User: The target is a DUF5615 domain-containing protein from Leptospira.

Target sequence: MLLYDANLSPNLVEHLSDIFPNSKHVFSLGIQSSDELIWEKAYEKKLIIVTKDNDFNKILEKKGFPPKIIQIKRGNCSTSSVVTLLKENCETIIAFTKNPEAGILFLV

Starting nanobody, numbered sequentially along the chain: QVQLVESGGGMVQPGGSLRLSCAASGFTVRDSFMHWVRRAPGKGPEWVSTILPGSDETYYADSVKGRFTISRDNAKNTLYLQMNSLKPEDTALYYCAKSRVGEVYGPGPYDYWGQGTQVTVSS

A model of the two together, with the target as the first chain:
């Protein structure tokens, strides 16, 4: 479902498994060092990239989507804050995954 | 109570410029995701540009990047679209839109729309 980038905790997979099943972290796939590899794997496995930075937005501008991107725009925040943010926006995220016309969702 | 009123449309020759305005009331433009969306004759909505709440971060559709600039004036509670190097393909009804969620690179769900302002680019 989701692919969490290296700037997010691998523990998100387990903490959010009830809401976002079949999600992965880049560490578990061994691809954390290359944005292009993360992009390719997300495309291959039909995963949505979740990240704090905007480097994937630049790739999307050049290559289009899928994969789609969820970008967390909240500043310095703990893993527990990220869990709360994603849980609070669960319905919005699910609707975004089904919207064929939008490529990036910003969460604030 | 939320209102969005677009203005500044008109007829212009290719290569020309227009500045669209969107006067907002009932909410604070700086605190919302604000968008320009256009609808050409016979087509569905096409996302044009977005400005993020609380920042100057902006996003543009490929078809307008480098030619259009989204901005806001917080004192006037007004959103703008500066359109330069206009092409016949830019002919459309332009809408200002507000949302709670920030979907870009395609139209997302919008909470409120204005009535639109017509832009016609022809020789």
């Amino acid at each position: 479902m989701l692919l969490y980038d290296a700037n997010l905790s691998p523990n998100l997979v387990e903490h959010l498994s009830d809401i976002f099943p079949n999600s992965k972290h880049v560490f578990s796939l061994g691809i954390q060092s290359s944005d292009e590899l993360i992009w390719e794997k997300a495309y291959e496995k039909k995963l949505i990239i979740v990240t704090k930075d905007n480097d994937f937005n630049k790739i999307l501008e050049k290559k289009g989507f899928p994969p789609k991107i969820i970008q967390i725009k909240r500043g310095n925040c703990s893993t527990s804050s990220v869990v709360t943010l994603l849980k609070e926006n669960c319905e919005t995220i699910i609707a975004f995954t089904k919207n064929p016309e939008a490529g990036i969702l910003f969460l604030v | 109570q939320v209102q969005l009123v677009e203005s500044g449309g008109g007829m212009v020759q290719p290569g020309g410029s227009l500045r669209l305005s969107c006067a907002a009331s009932g909410f604070t433009v700086r605190d919302s995701f604000m968008h320009w969306v256009r609808r050409a004759p016979g087509k569905g909505p096409e996302w044009v540009s977005t400005i993020l709440p609380g920042s100057d971060e902006t996003y543009y559709a490929d078809s307008v990047k480098g030619r259009f600039t989204i901005s806001r004036d917080n004192a006037k509670n007004t959103l703008y679209l500066q359109m330069n190097s206009l092409k016949p393909e830019d002919t459309a009804l332009y809408y200002c839109a507000k949302s709670r969620v920030g979907e870009v690179y395609g139209p997302g769900p919008y909470d409120y729309w204005g009535q639109g302002t017509q832009v016609t680019v022809s020789s």

Every structure and outcome here is computed, and none is measured.

True or false: mutating the binder's Pro107 to Lys changes predicted binding very little.

Expert: False; predicted binding deteriorates sharply. Pro107, in CDR3, rests against the target's Glu101, and with lysine the binder has no reliable placement. Lysine could in principle pair with that glutamate, so proline's hold on the loop shape may matter more than charge. The starting sequence remains the working design.

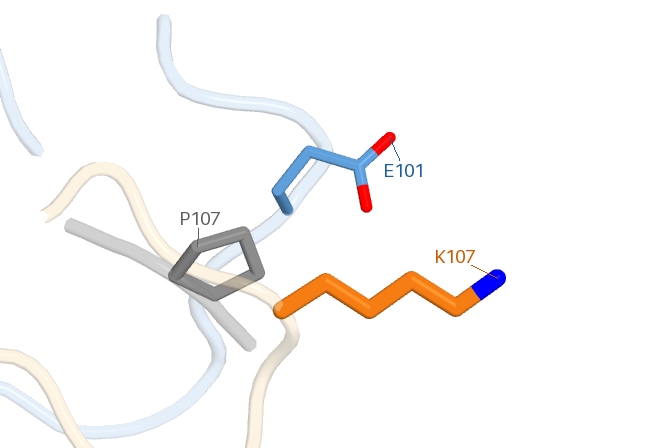
Pro107 to Lys beside target Glu101, with the old side chain gray, the new one orange and target residues blue. Each close-up shows one of several predicted models, with close polar atoms joined by dashes; some don't hold up in repeat predictions, and the text doesn't count them.

User: Compare the Phe33 to Tyr mutant with the working design: which is predicted to bind more tightly?

Expert: The working design, by a wide predicted margin. Phe33 in CDR1 lies against target Phe106 and Val108, whereas the mutant's position is uncertain. The added hydroxyl may be costly to bury among these nonpolar side chains.

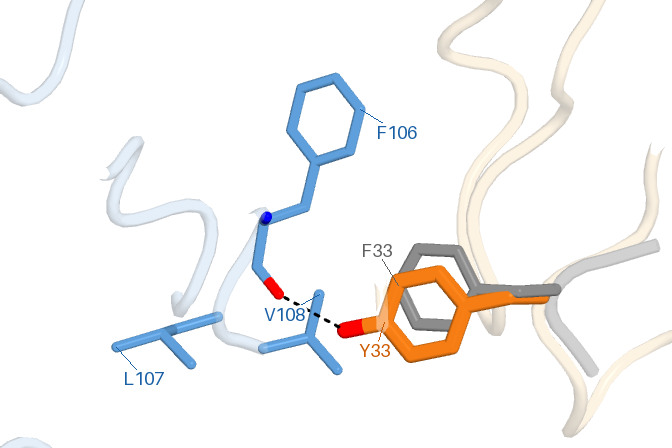
Phe33 to Tyr, with target Phe106, Leu107 and Val108.

User: Does the Gly106 to Arg mutant lose or gain affinity?

Expert: It loses a great deal of predicted affinity. Gly106 in CDR3 only grazes target Glu101 and Ala102, and arginine leaves no convincing complex. The loop may need glycine's flexibility or small size here.

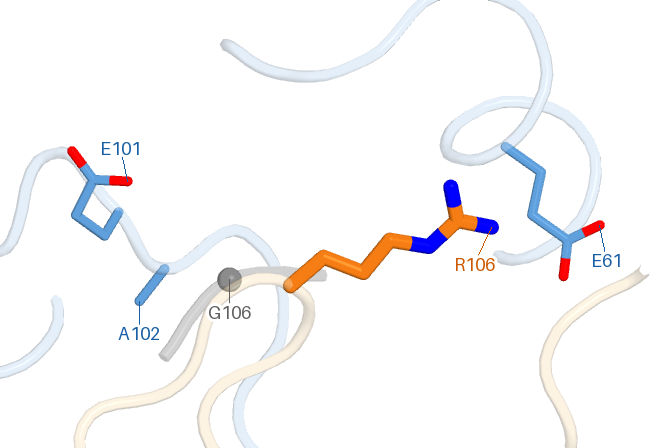
Gly106 to Arg, near target Glu61, Glu101 and Ala102.

User: Suppose Ser32 to Ala, Glu103 to Met and Gly108 to Ile are present. Does the nanobody become a poorer binder?

Expert: Yes, a far poorer one in the predictions, with no settled position. In CDR3, Glu103 sits against target Phe96 and Ala102 and hydrogen-bonds to Asn99, which the binder's Gly108 just brushes. Ser32 in CDR1 has no lasting contact. No single mutation can take the blame.

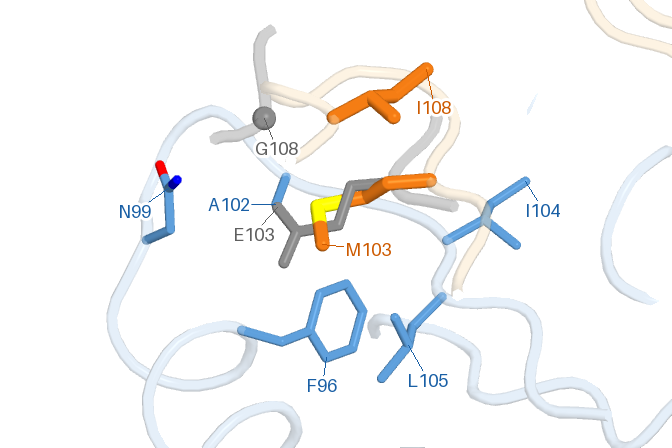
Glu103 to Met and Gly108 to Ile, with target Phe96, Asn99 and Ala102.

User: Might the Leu52 to Lys mutant be expected to bind more poorly?

Expert: Yes, much poorer binding is expected. Leu52 in CDR2 leans on target Phe106, and the mutant cannot be placed with confidence. A positive charge probably suits this greasy contact badly, especially with target Lys73 nearby.

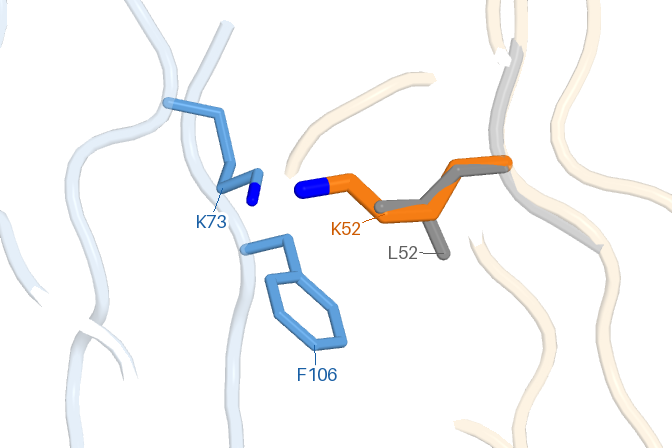
Leu52 to Lys, overlaid on the working design's pose, with target Lys73 and Phe106.

User: Statement: Glu103 to Asp, Tyr105 to Lys and Gly108 to Ser together impair recognition of the target. True?

Expert: True, predicted recognition is severely impaired, and no clear binding mode remains. Tyr105 in CDR3 nestles against target Leu60, Glu61 and Ile104 and hydrogen-bonds to that glutamate. Lysine lacks its ring, and the shorter aspartate may not reach target Phe96, but the mutations' effects cannot be separated.

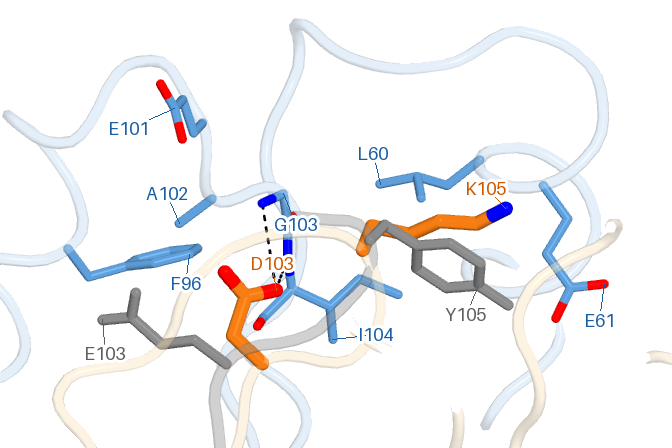
Tyr105 to Lys and Glu103 to Asp, with target Leu60, Glu61, Phe96 and Ile104.

User: True or false: Tyr105 to Phe changes binding very little.

Expert: False; predicted binding deteriorates. Phenylalanine keeps the ring but lacks the hydroxyl for bonding to target Glu61, and the modelled complex becomes uncertain. This suggests that the ring alone is not enough in this design.

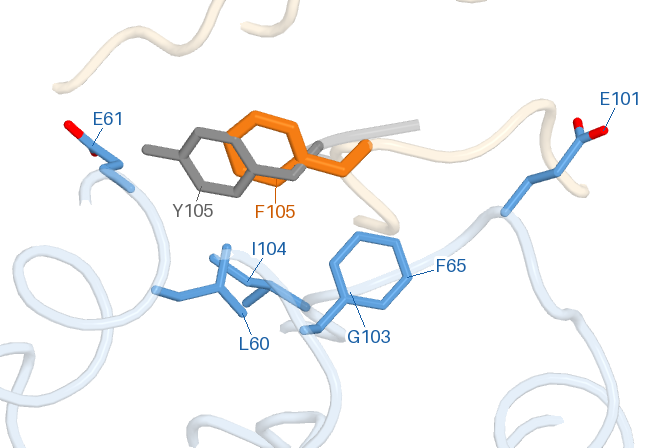
Tyr105 to Phe, among target Leu60, Glu61, Phe65 and Ile104.

User: Compare a mutant carrying Tyr59 to Val, Val101 to His and Tyr105 to Val with the working design: which binds more tightly?

Expert: The working design is predicted to, by far. Tyr59 in CDR2 touches target Phe106, Val101 in CDR3 meets target Thr92, and Tyr105 covers target Leu60 and Ile104. The mutant finds no dependable fit, perhaps partly because valines cannot fill the space the rings leave.

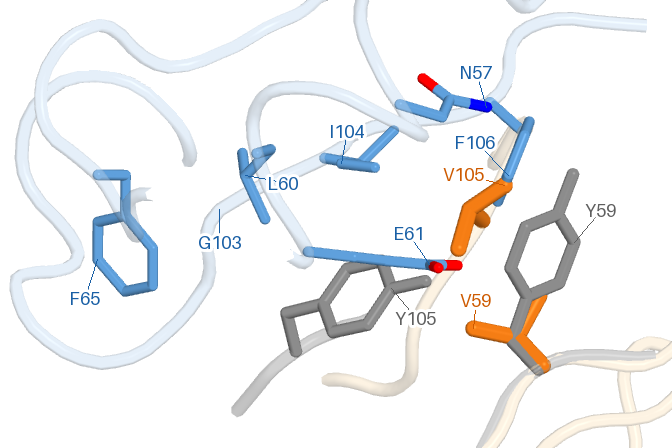
Tyr105 to Val and Tyr59 to Val, overlaid on the working design's pose, with target Leu60, Glu61, Ile104 and Phe106.

User: Does the Val104 to Ile mutant lose or gain affinity?

Expert: It gains predicted affinity and becomes the working design. Both residues at this CDR3 position form backbone hydrogen bonds with target Gly103 and Ile104 and press against target Ile104 and Phe106. Since the partners are the same, they do not explain the gain. Plausibly, isoleucine keeps the branched shape that favors strand pairing while filling the hydrophobic space better.

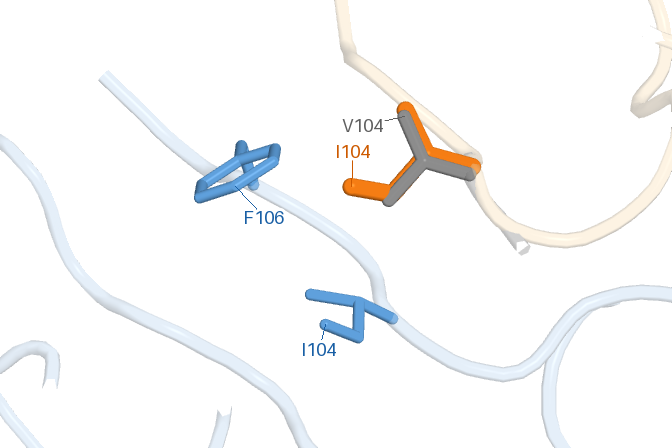
Val104 to Ile, against target Ile104 and Phe106.

User: Suppose Leu52 to Glu, Gly102 to Phe and Pro107 to Asn are added. Is this a poorer binder?

Expert: Yes, it is predicted to be far poorer, with an unresolved interface. In the working design, Gly102 in CDR3 pairs backbone to backbone with target Phe106, which Leu52 also touches. Pro107 meets target Glu101 and makes a backbone hydrogen bond to Asn99. Buried charge, crowding and a looser loop could each contribute.

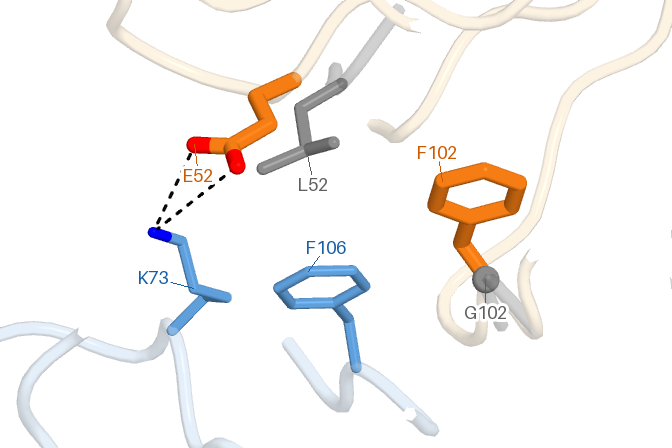
Gly102 to Phe and Leu52 to Glu, with target Lys73 and Phe106.

User: Might Leu52 to Trp, Val101 to Leu and Gly102 to Trp together be expected to weaken binding?

Expert: Yes, far weaker binding is expected. Val101 now contacts target Thr92, Leu105 and Leu107, while Leu52 and Gly102 engage target Phe106. Every replacement is larger and no credible arrangement emerges, which suggests overcrowding.

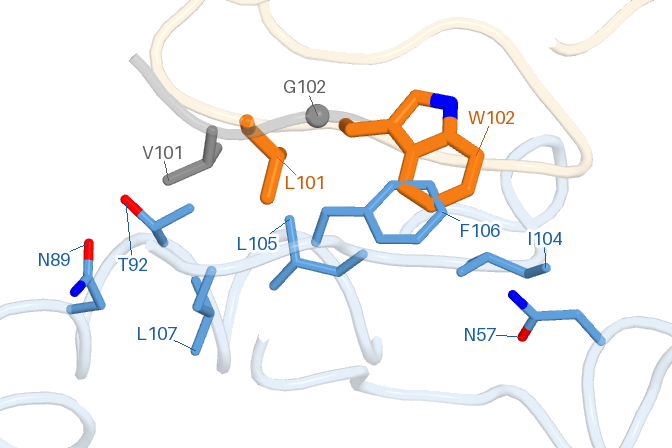
Val101 to Leu and Gly102 to Trp, overlaid on the working design's pose, with target Thr92, Leu105, Phe106 and Leu107.

User: Statement: Tyr59 to Val, Arg100 to Gln and Tyr105 to Trp together impair recognition. True?

Expert: True, modelled recognition suffers greatly, and the binder's placement is doubtful. Arg100 in CDR3 hydrogen-bonds to target Asn89, and the tyrosines reach target Phe106 and the patch around Leu60. All these contacts are put at risk together, so tryptophan cannot be judged separately.

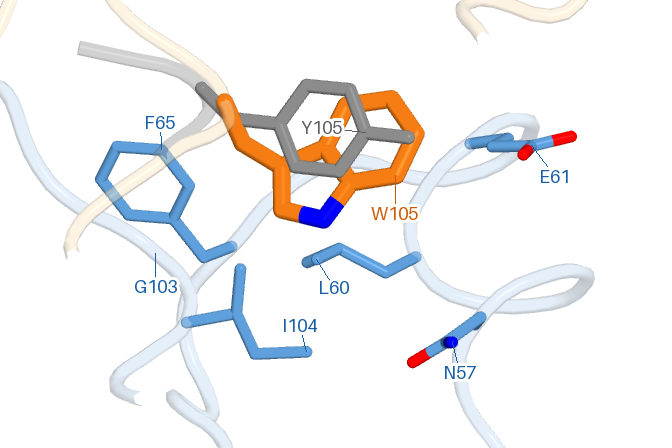
Tyr105 to Trp, with target Leu60, Glu61, Phe65 and Ile104.

User: True or false: Glu103 to Tyr changes binding very little.

Expert: False; computed binding deteriorates, so the working design keeps glutamate. Tyrosine retains the contacts with target Phe96 and Ala102 and adds Leu105. Elsewhere, framework Lys65 gains a salt bridge to target Glu61, but the binder's Gly106 loses its backbone hydrogen bond with target Glu101. Fitting the ring into this version of the loop may cost more than it returns.

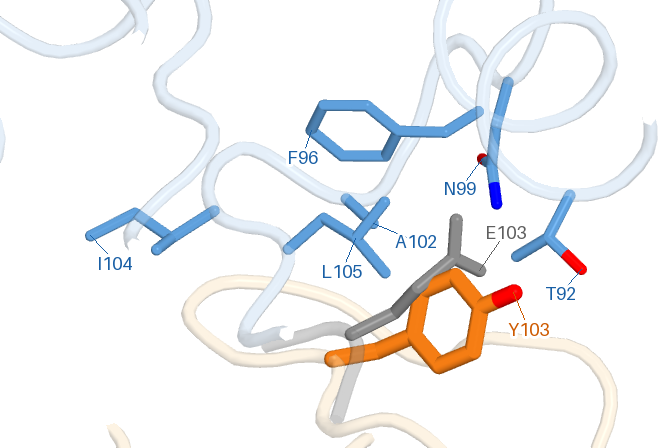
Glu103 to Tyr, with target Phe96, Ala102 and Leu105.

User: Compare a mutant carrying Phe33 to Gly, Tyr59 to Thr and Pro107 to Ala with the working design: which binds more tightly?

Expert: The predictions strongly favor the working design and leave the mutant without a definite position. Phe33 and Tyr59 both flank target Phe106, so shrinking them probably strips away packing, while losing proline may loosen the loop beside target Asn99 and Glu101.

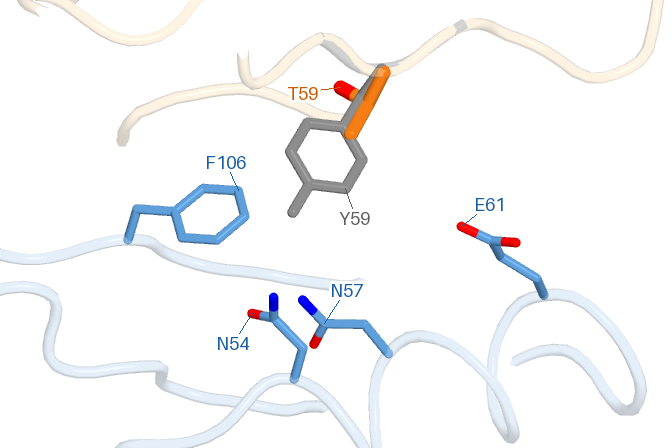
Tyr59 to Thr, overlaid on the working design's pose, with target Asn54, Asn57, Glu61 and Phe106.

User: With Phe33 to Tyr, Ile104 to Val and Gly108 to Ser, does the binder lose or gain affinity?

Expert: It loses predicted affinity heavily, and no trustworthy complex forms. Phe33 and Ile104 both contact target Phe106, whereas Gly108 has no persistent partner. Tyrosine at 33 is damaging alone in the starting design, and valine at 104 undoes the earlier gain, so the serine need not be responsible.

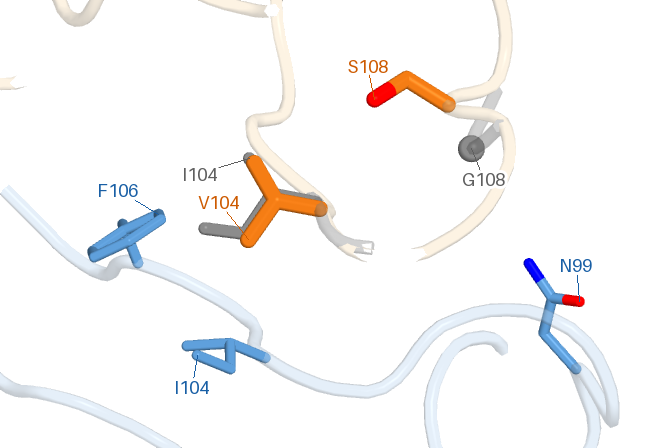
Ile104 to Val and Gly108 to Ser, with target Asn99, Ile104 and Phe106.

User: Suppose Phe33 to Trp, Glu57 to Tyr and Pro107 to Glu are present. Is this a poorer binder?

Expert: Yes, a much poorer one by prediction, with no assured fit. Tyrosine cannot keep the salt bridge from Glu57 in CDR2 to target Lys73. Tryptophan may also crowd target Phe106 and Val108, and the new glutamate may repel target Glu101, where proline sits.

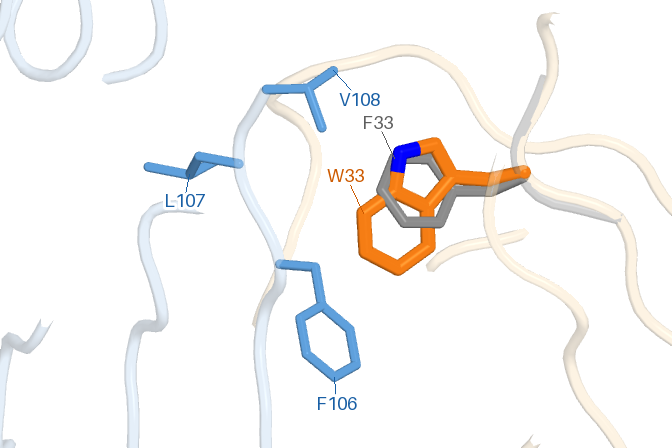
Phe33 to Trp, overlaid on the working design's pose, with target Phe106, Leu107 and Val108.

User: Might a mutant with Val101 to Ala, Gly102 to Ala and Glu103 to Tyr be expected to bind more poorly?

Expert: No; it is predicted to bind far better and becomes the working design. Ala101 only skims target Thr92, Leu105 and Leu107, where valine packs, and Ala102 keeps the backbone bond with target Phe106. Tyr103 retains target Phe96 and Ala102 as partners, adds Thr92 and Leu105, and hydrogen-bonds to the backbone of Thr92 and Phe96.

Some contacts go: the hydrogen bonds from Arg100 to target Asn89 and from Gly106 to target Glu101, and Tyr105's packing against target Glu61. Since Glu103 to Tyr alone is unfavorable, the alanines may let the ring seat better, but the credit belongs to the combination.

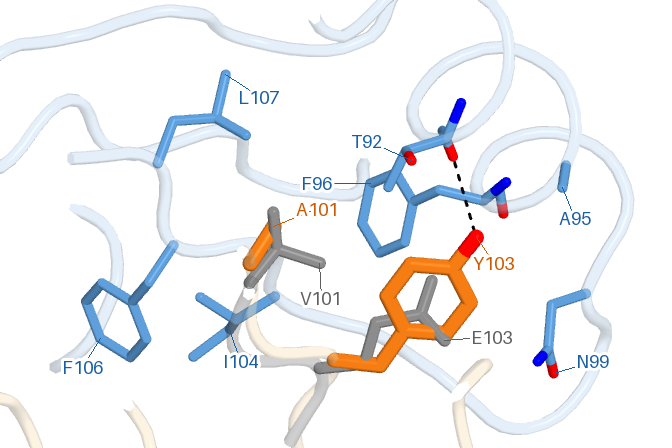
Glu103 to Tyr and Val101 to Ala, with target Thr92, Phe96, Phe106 and Leu107.

User: Statement: Leu52 to Met, Ala101 to Val and Ala102 to Phe together impair recognition. True?

Expert: True, predicted recognition falls steeply, so the working design stands. Leu52 and Ala102 engage target Phe106 and Ala101 lightly touches the surface around target Thr92, but the mutant has no well-defined interface. Phenylalanine may obstruct the backbone pairing, or valine may crowd the binder's Tyr103; no mutation is isolated here.

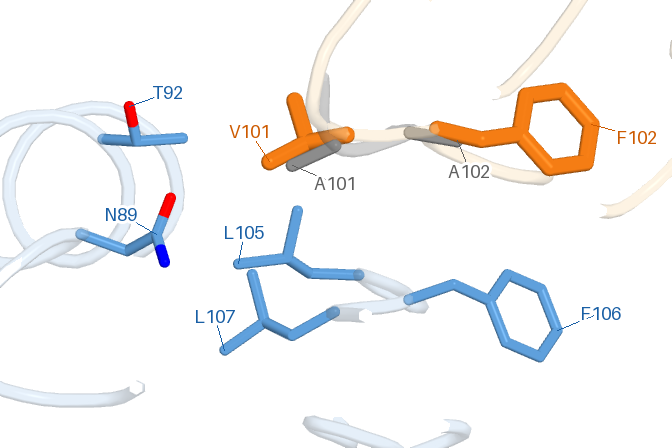
Ala101 to Val and Ala102 to Phe, with target Thr92, Leu105, Phe106 and Leu107.

User: Which design comes out best overall?

Expert: The one carrying Val101 to Ala, Gly102 to Ala, Glu103 to Tyr and Val104 to Ile. It is predicted to bind far better than the start, with a confidently modelled interface.

Final sequence: QVQLVESGGGMVQPGGSLRLSCAASGFTVRDSFMHWVRRAPGKGPEWVSTILPGSDETYYADSVKGRFTISRDNAKNTLYLQMNSLKPEDTALYYCAKSRAAYIYGPGPYDYWGQGTQVTVSS

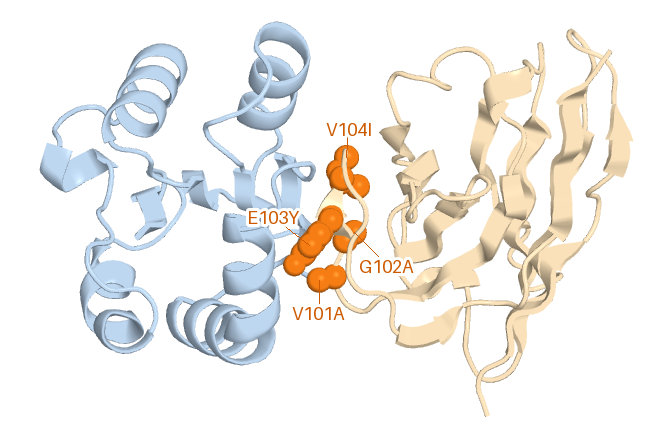
The final complex, with the target pale blue, the binder pale orange and side chains that differ from the start as orange spheres.

User: What does this target want from a binder?

Expert: The predictions favor a CDR3 that pairs its backbone, through positions 102 and 104, with the target strand from Gly103 to Phe106. Isoleucine suits binder position 104. Alanines at 101 and 102 work as a set with Tyr103, which reaches the target helix at Thr92 and Phe96. The loop also does best keeping Tyr105 against target Leu60 and Ile104, followed by glycine at 106 and proline at 107.

Around target Phe106, the predictions favor hydrophobic packing from the binder's Phe33, Leu52 and Tyr59, with Glu57 pairing with target Lys73, although Tyr59 and Glu57 change only in combinations. They disfavor a hydroxyl on Phe33, removal of the one on Tyr105, lysine at 52 or 107, arginine at 106, and Tyr103 without its neighboring alanines. Large aromatics at binder position 102 also look best avoided, though that too rests on combined mutations.